User: A glutamate on one helix stands out beside a largely hydrophobic patch of this target, a PIN domain-containing protein from Gammaproteobacteria. What does a nanobody need to fit there?

Target: MNNRVLCDTCILIDFANGRSRQLADLHSQNIQLFINPVIELELLQGARNKTEMQKLEKILSMFHHLEMPSEVFSVARQLIKQYSLSHGLRLADALIAATALVYGLELLTVNKKDFRFVPKLVLYTK

Starting nanobody: QVQLQESGGGLVMTGGSLRLSCAVSGRTSSIRIMAWFRQAPGKEREFVSGMRVSVGTTYSADSVKDRFTISRDKTKNTVYLQMNSLKPEDTAVYYCAASEEYVGNVNIEVSDFDYWGQGTQVTVSS

Predicted complex (target, then binder):
Amino acid sequence: MNNRVLCDTCILIDFANGRSRQLADLHSQNIQLFINPVIELELLQGARNKTEMQKLEKILSMFHHLEMPSEVFSVARQLIKQYSLSHGLRLADALIAATALVYGLELLTVNKKDFRFVPKLVLYTK
Amino acid sequence: QVQLQESGGGLVMTGGSLRLSCAVSGRTSSIRIMAWFRQAPGKEREFVSGMRVSVGTTYSADSVKDRFTISRDKTKNTVYLQMNSLKPEDTAVYYCAASEEYVGNVNIEVSDFDYWGQGTQVTVSS
């Protein structure tokens, strides 16, 4: 049983806006929640003022923050070469998928169609 | 070209411990996953434990995850399997394997691995 999950930006956005309790429920189940710098920066970039920025920083503090070593970029490069033209794979999603592959994490996202085609990537389902 | 050589197998009593070694040589920089498999008489080869070389995270089959630990000595290019609380059903030929591709932590198949050792026999007596 894998209790370690990489959380896509959309999951954090839904939580921050009160549209989902999923993160709180997973946290109470002792599921380890992970993010990487891409997810962190995408979330923070969406803040409209200092009050929102502080709220988002507090939300980020509940996660384990992964480094992105050069291997992540190597894998992201492979994914872009393979899937950018055929499936529209974008930079952020490639880096997020690559992080999941390199660390052996299941990926939690609401945008399953954007990742389903990536070989060996496991999407978290409850 | 990667070459793998197991050692450390033998006869051990139920409840005992044993440490297997896998010497890794050749073009080791291309390896992404190191793993141990085992094959009992009359059964298919099955996954035991694996490691993501770049980040050092590990994962194991449910049947062994509280008893067996995979580890690596990077300076010696050696991968280990520490086996504790051994049971007769652990009796098998144990194989070291390596892959140049990432695989998920579930549905791990023999066909996912590019390189194999010759195997080492572990026999657990009652």

Reply: That is target Glu71, which all three of the binder's CDR loops touch. Every structure and binding outcome here is a prediction from modeled complexes, with nothing measured. Numbering runs sequentially along each chain, not by an antibody scheme. Each variant is compared with the baseline, the best design so far.

User: What does Arg32Lys/Ser54Ala do?

Reply: In CDR1, Arg32 forms a salt bridge with target Glu71 and a hydrogen bond with target Gln78, while Ser54 in CDR2 rests against the same glutamate. Predicted affinity rises, and this becomes the baseline. Lys32 keeps the salt bridge without the Gln78 bond, and Ala54 still touches Glu71. The charge pair may matter more than the lost bond, though neither swap can be credited alone.

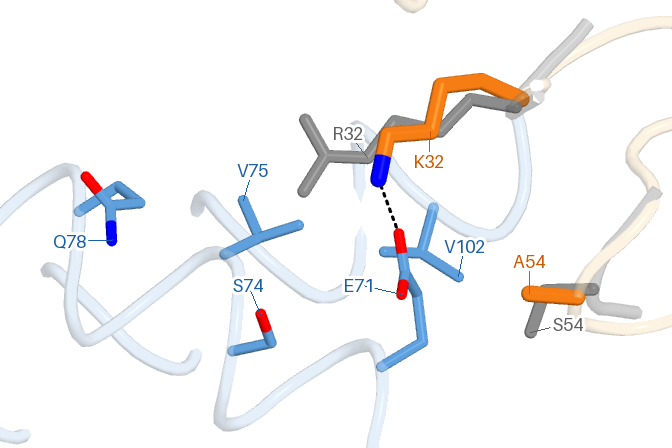
Arg32Lys/Ser54Ala near target Glu71 and Gln78, with old side chains gray, new ones orange and target residues blue. Dashes in these pictures mark polar contacts in a single prediction; the description keeps to bonds found in a majority of the models.

User: And Gly104Arg/Asn105Ala, in CDR3?

Reply: Binder Gly104 has no stable contact, and Asn105 hydrogen-bonds to the backbone of the target's own Gly104. The pair is predicted to strengthen binding and is carried forward. Arg104 lies against target Lys120 and Val122, Ala105 meets target Gly104 and Leu105, and binder Val106 now reaches Val122. Broader packing plausibly outweighs the lost hydrogen bond.

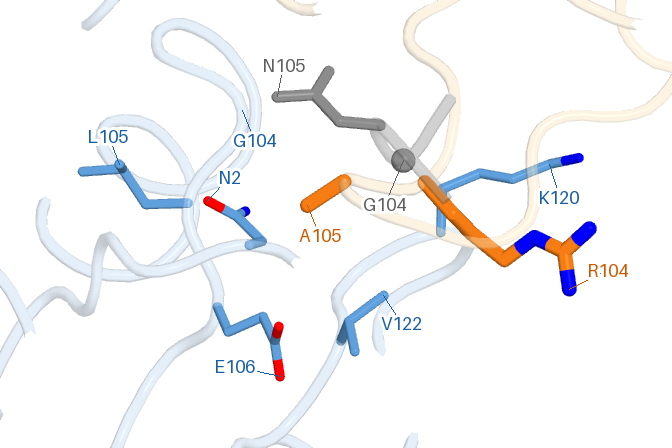
Gly104Arg/Asn105Ala beside target Gly104, Leu105, Lys120 and Val122.

User: How about Val55Asp/Ala105Pro?

Reply: Val55 in CDR2 sits against target Val102 and Tyr103, and Ala105 against target Gly104 and Leu105. Predicted affinity falls sharply, with no reliable placement of the binder, so the baseline stands. Burying a charge on a hydrophobic patch may be costly, and proline could distort CDR3.

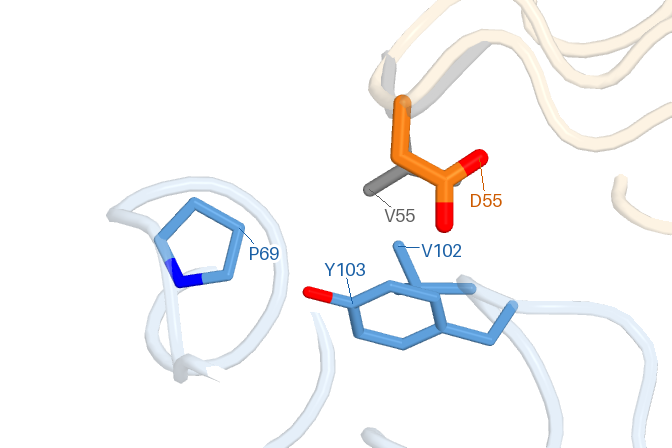
Val55Asp overlaid on the baseline's pose, near target Val102 and Tyr103.

User: What happens with Arg52Gln/Tyr102Phe?

Reply: Arg52 in CDR2 hydrogen-bonds to the backbone of target Leu101 and leans on target Tyr103 and Gly104. Tyr102 in CDR3 hydrogen-bonds to target Glu71 and nestles among that residue, Val75, Leu101 and Val102. This variant is predicted to weaken binding greatly, and its pose is uncertain. Glutamine is shorter than arginine and phenylalanine lacks the hydroxyl, so both hydrogen bonds may be lost.

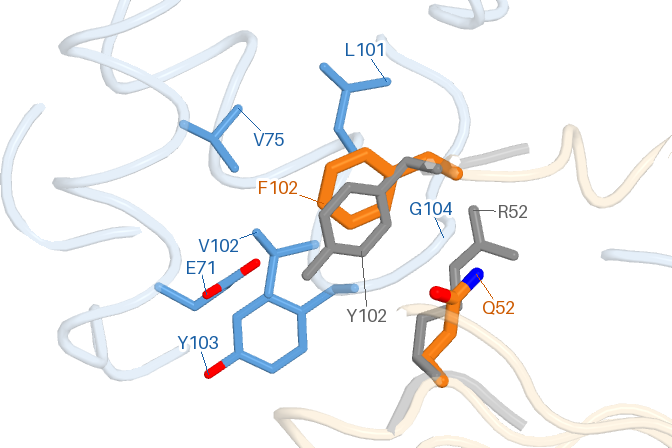
Arg52Gln/Tyr102Phe with target Glu71, Val75, Leu101 and Tyr103.

User: And Arg52Leu/Arg104Val?

Reply: Arg52 holds the target's Leu101 backbone, while Arg104 lies along target Lys120 and Val122. Predicted affinity falls steeply, and no dependable complex emerges. Leucine's side chain cannot donate a hydrogen bond, and valine may be too short to replace arginine's packing.

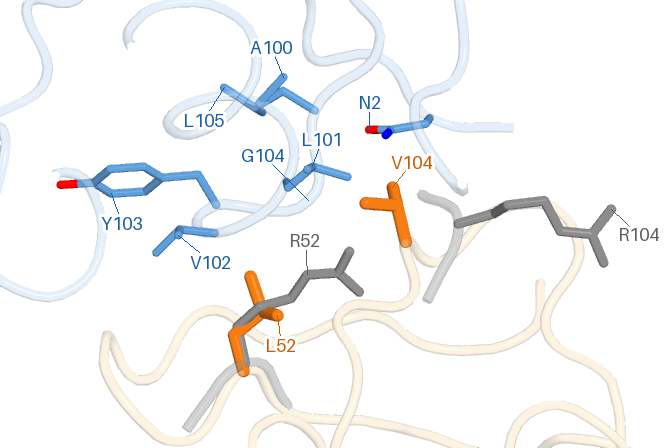
Arg52Leu/Arg104Val overlaid on the baseline's pose, near target Asn2, Leu101 and Tyr103.

User: What about Arg104Gln/Val106Ile?

Reply: Both CDR3 residues touch target Val122, with Arg104 also meeting target Lys120, and Val106 target Asn2. There is a large fall in predicted affinity. The new side chains keep the same partners, so the contacts do not explain it.

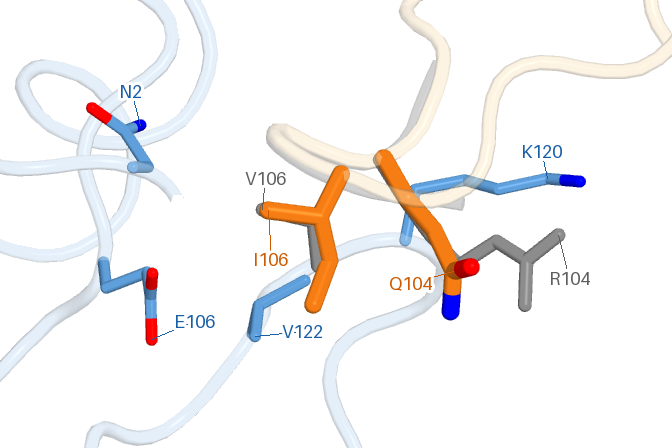
Arg104Gln/Val106Ile beside target Asn2, Lys120 and Val122.

User: How does Arg52Lys/Val103Met fare?

Reply: Arg52 bonds to the target backbone, whereas Val103 in CDR3 only grazes target Lys120. The swaps are predicted to weaken binding severely, leaving the pose unresolved. Lysine keeps the charge, so arginine's flat guanidinium group may be what matters, although the longer methionine could also be responsible.

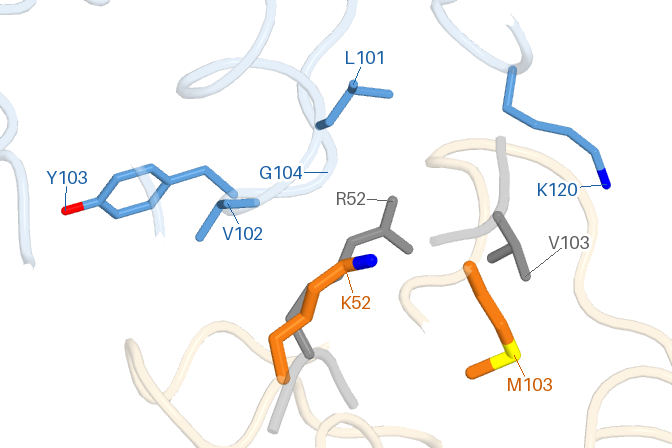
Arg52Lys/Val103Met with target Leu101, Tyr103 and Lys120.

User: And Arg52Ile/Arg104Tyr?

Reply: The first arginine contacts target Leu101, Tyr103 and Gly104, the second target Lys120 and Val122. Predicted affinity falls far below the baseline, without a trustworthy pose. Isoleucine offers no side-chain hydrogen bond, and a rigid ring may fit poorly where flexible arginine lay.

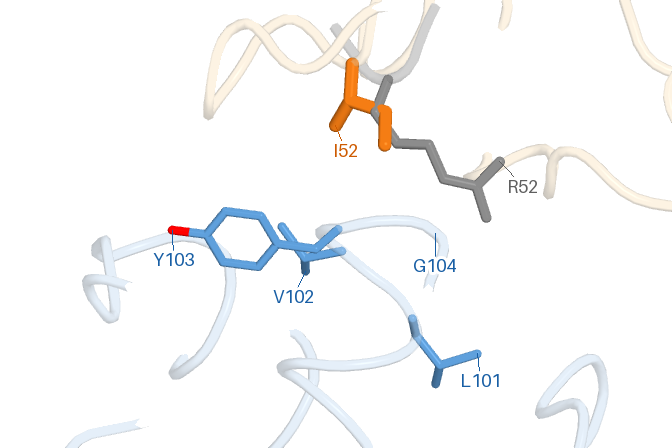
Arg52Ile beside target Leu101, Tyr103 and Gly104.

User: What comes of Tyr102Met/Ala105Leu?

Reply: Tyr102 spans target Glu71 and its hydrophobic neighbors, and Ala105 sits against the target loop at Gly104 and Leu105. Binding is predicted to weaken greatly, and the new contacts are uncertain. Methionine lacks both ring and hydroxyl, while leucine may crowd the loop.

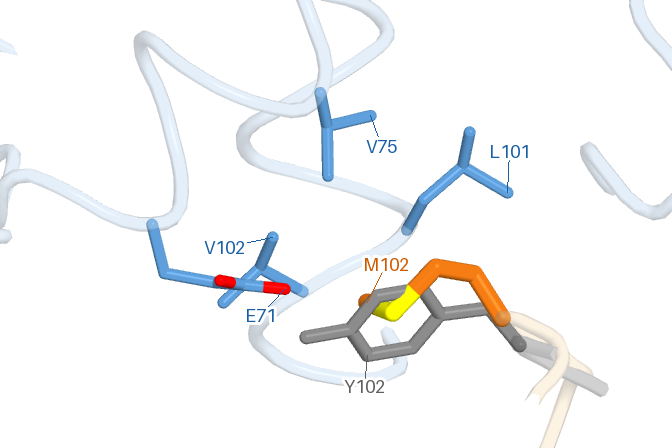
Tyr102Met overlaid on the baseline's pose, near target Glu71, Val75 and Leu101.

User: What about Val55Trp/Thr58Trp, in CDR2?

Reply: Val55 covers target Val102 and Tyr103, and Thr58 just brushes target Arg4. Predicted affinity falls heavily, with no convincing arrangement of the chains. Two bulky indole rings may be more than this surface can accommodate.

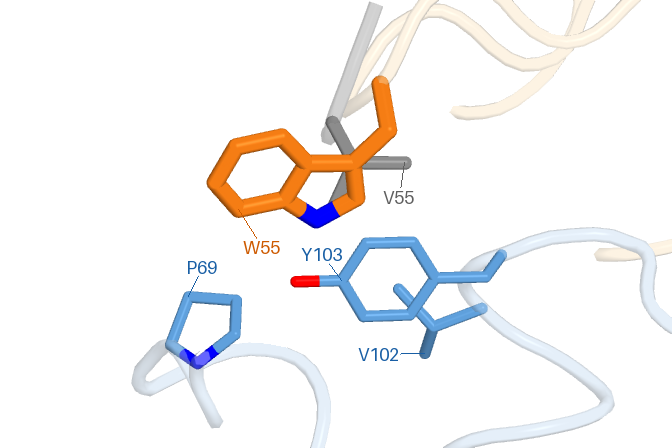
Val55Trp with target Pro69, Val102 and Tyr103.

User: And Val55Ala/Val106Arg?

Reply: Val55 meets target Val102 and Tyr103, while Val106 meets target Asn2 and Val122. This pair is predicted to weaken binding substantially, and the binder cannot be placed reliably. Alanine may leave the hydrophobic patch underfilled, and arginine brings bulk and charge where a compact valine sat.

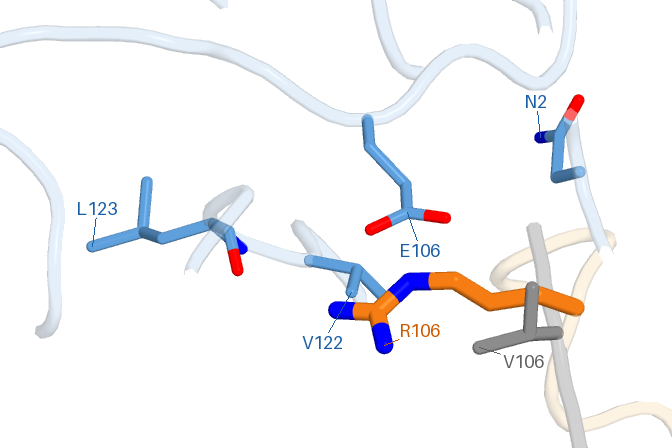
Val106Arg overlaid on the baseline's pose, near target Asn2, Glu106 and Val122.

User: What does Tyr102Met/Val106His do?

Reply: Tyr102 bonds to target Glu71, and Val106 rests on target Asn2 and Val122. Predicted affinity falls sharply, and the pose is again unclear. Methionine at binder position 102 now appears in two large losses, which points toward the missing tyrosine, though each includes another swap.

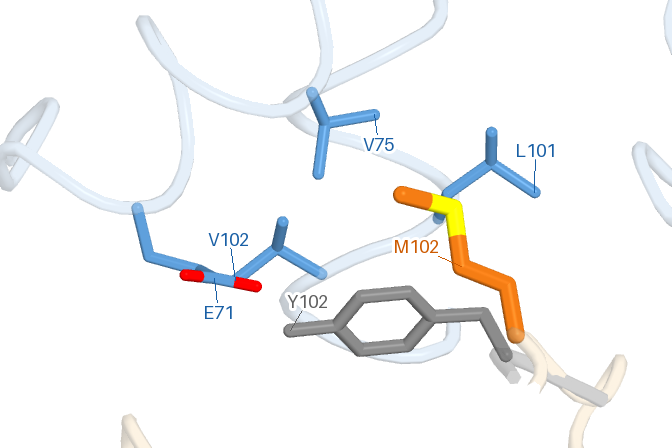
Tyr102Met overlaid on the baseline's pose, beside target Glu71, Leu101 and Val102.

User: How about Tyr102Arg/Asp112Asn?

Reply: Tyr102 touches target Glu71, Val75, Leu101 and Val102, and Asp112 in CDR3 forms a salt bridge with target Lys120. The variant is predicted to weaken binding greatly and has no well-defined pose. Arginine could in principle pair with Glu71 but probably suits its hydrophobic neighbors poorly, and neutral asparagine cannot keep the salt bridge.

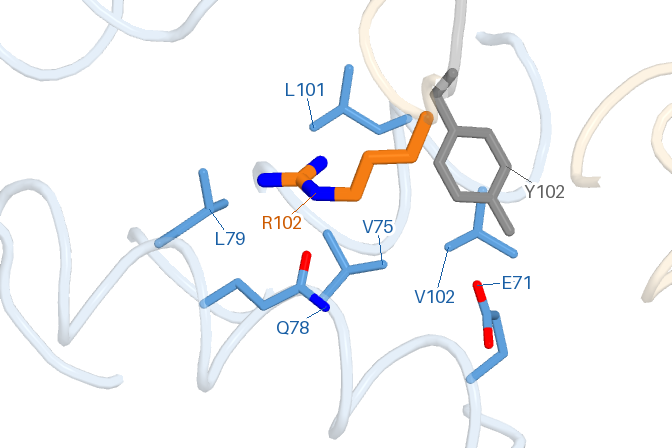
Tyr102Arg overlaid on the baseline's pose, near target Glu71, Val75 and Gln78.

User: And Arg52Gly/Thr57Ser?

Reply: Both CDR2 residues hydrogen-bond to the target backbone, Arg52 at Leu101 and Thr57 at Tyr103. Predicted affinity falls a long way, with no reliable contacts to inspect. Serine retains a hydroxyl while glycine removes the whole side chain, making the arginine's loss the likelier cause.

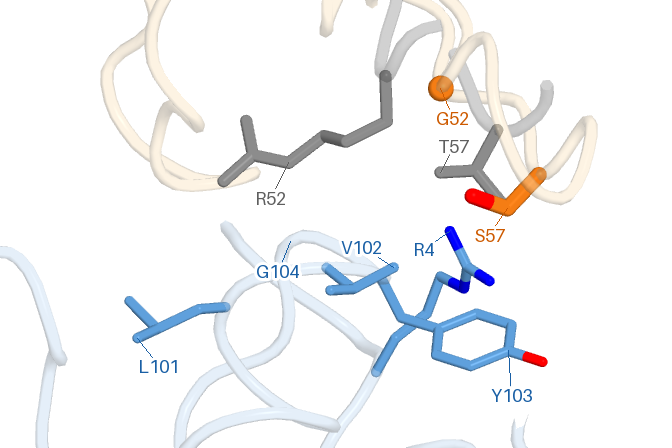
Arg52Gly/Thr57Ser with target Arg4, Leu101 and Tyr103.

User: What happens with Ile33Val/Thr57Ala?

Reply: Ile33 in CDR1 makes no consistent target contact, and Thr57 bonds to the backbone of target Tyr103. Predicted affinity rises, so both swaps join the baseline. Val33 still has no steady partner, while Ala57 packs against Tyr103 without the hydrogen bond. Binder Arg52 gains contact with target Val102, and binder Val106 with target Glu106. The smaller side chains may let the loops settle closer, though their contributions cannot be separated.

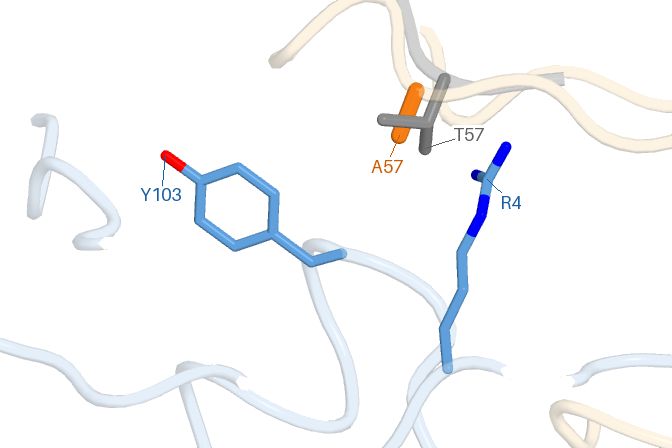
Thr57Ala beside target Arg4 and Tyr103.

User: Which design is best overall?

Reply: The one carrying Arg32Lys/Ile33Val/Ser54Ala/Thr57Ala/Gly104Arg/Asn105Ala. Its predicted affinity is far above the starting design's, and its interface is modeled with confidence.

Final nanobody: QVQLQESGGGLVMTGGSLRLSCAVSGRTSSIKVMAWFRQAPGKEREFVSGMRVAVGATYSADSVKDRFTISRDKTKNTVYLQMNSLKPEDTAVYYCAASEEYVRAVNIEVSDFDYWGQGTQVTVSS

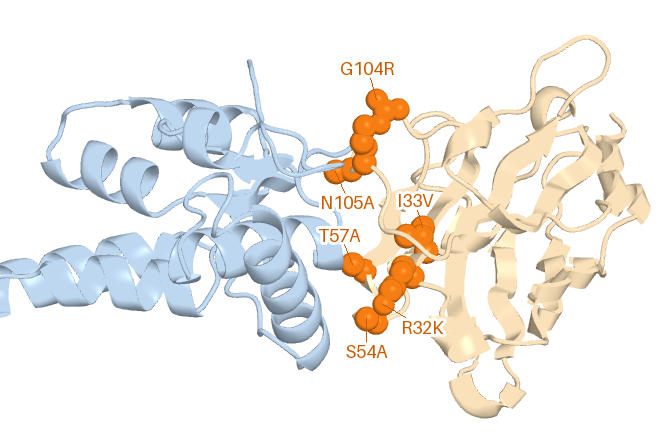
The whole final complex, with the target pale blue, the binder pale orange and side chains that differ from the start as orange spheres.

User: So what does this target want from a binder?

Reply: The predictions favor a core of binder Arg52, bonding to the target's Leu101 backbone, and binder Tyr102, offering a hydroxyl to target Glu71 and a ring to the hydrophobic patch. Compact valines at binder positions 55 and 106 cover target Val102 and Tyr103, and target Val122, respectively. Salt bridges join binder Lys32 to target Glu71 and binder Asp112 to target Lys120, while the binder's long Arg104 lies along target Lys120 and Val122. Small alanines suit binder positions 54, 57 and 105, even where a hydrogen bond is given up.

The predictions disfavor replacing binder Arg52, Tyr102 or Arg104, even with similar residues, changing the size or charge of those two valines, and putting proline or leucine at position 105. Because every swap comes paired with another, each of these preferences remains an inference.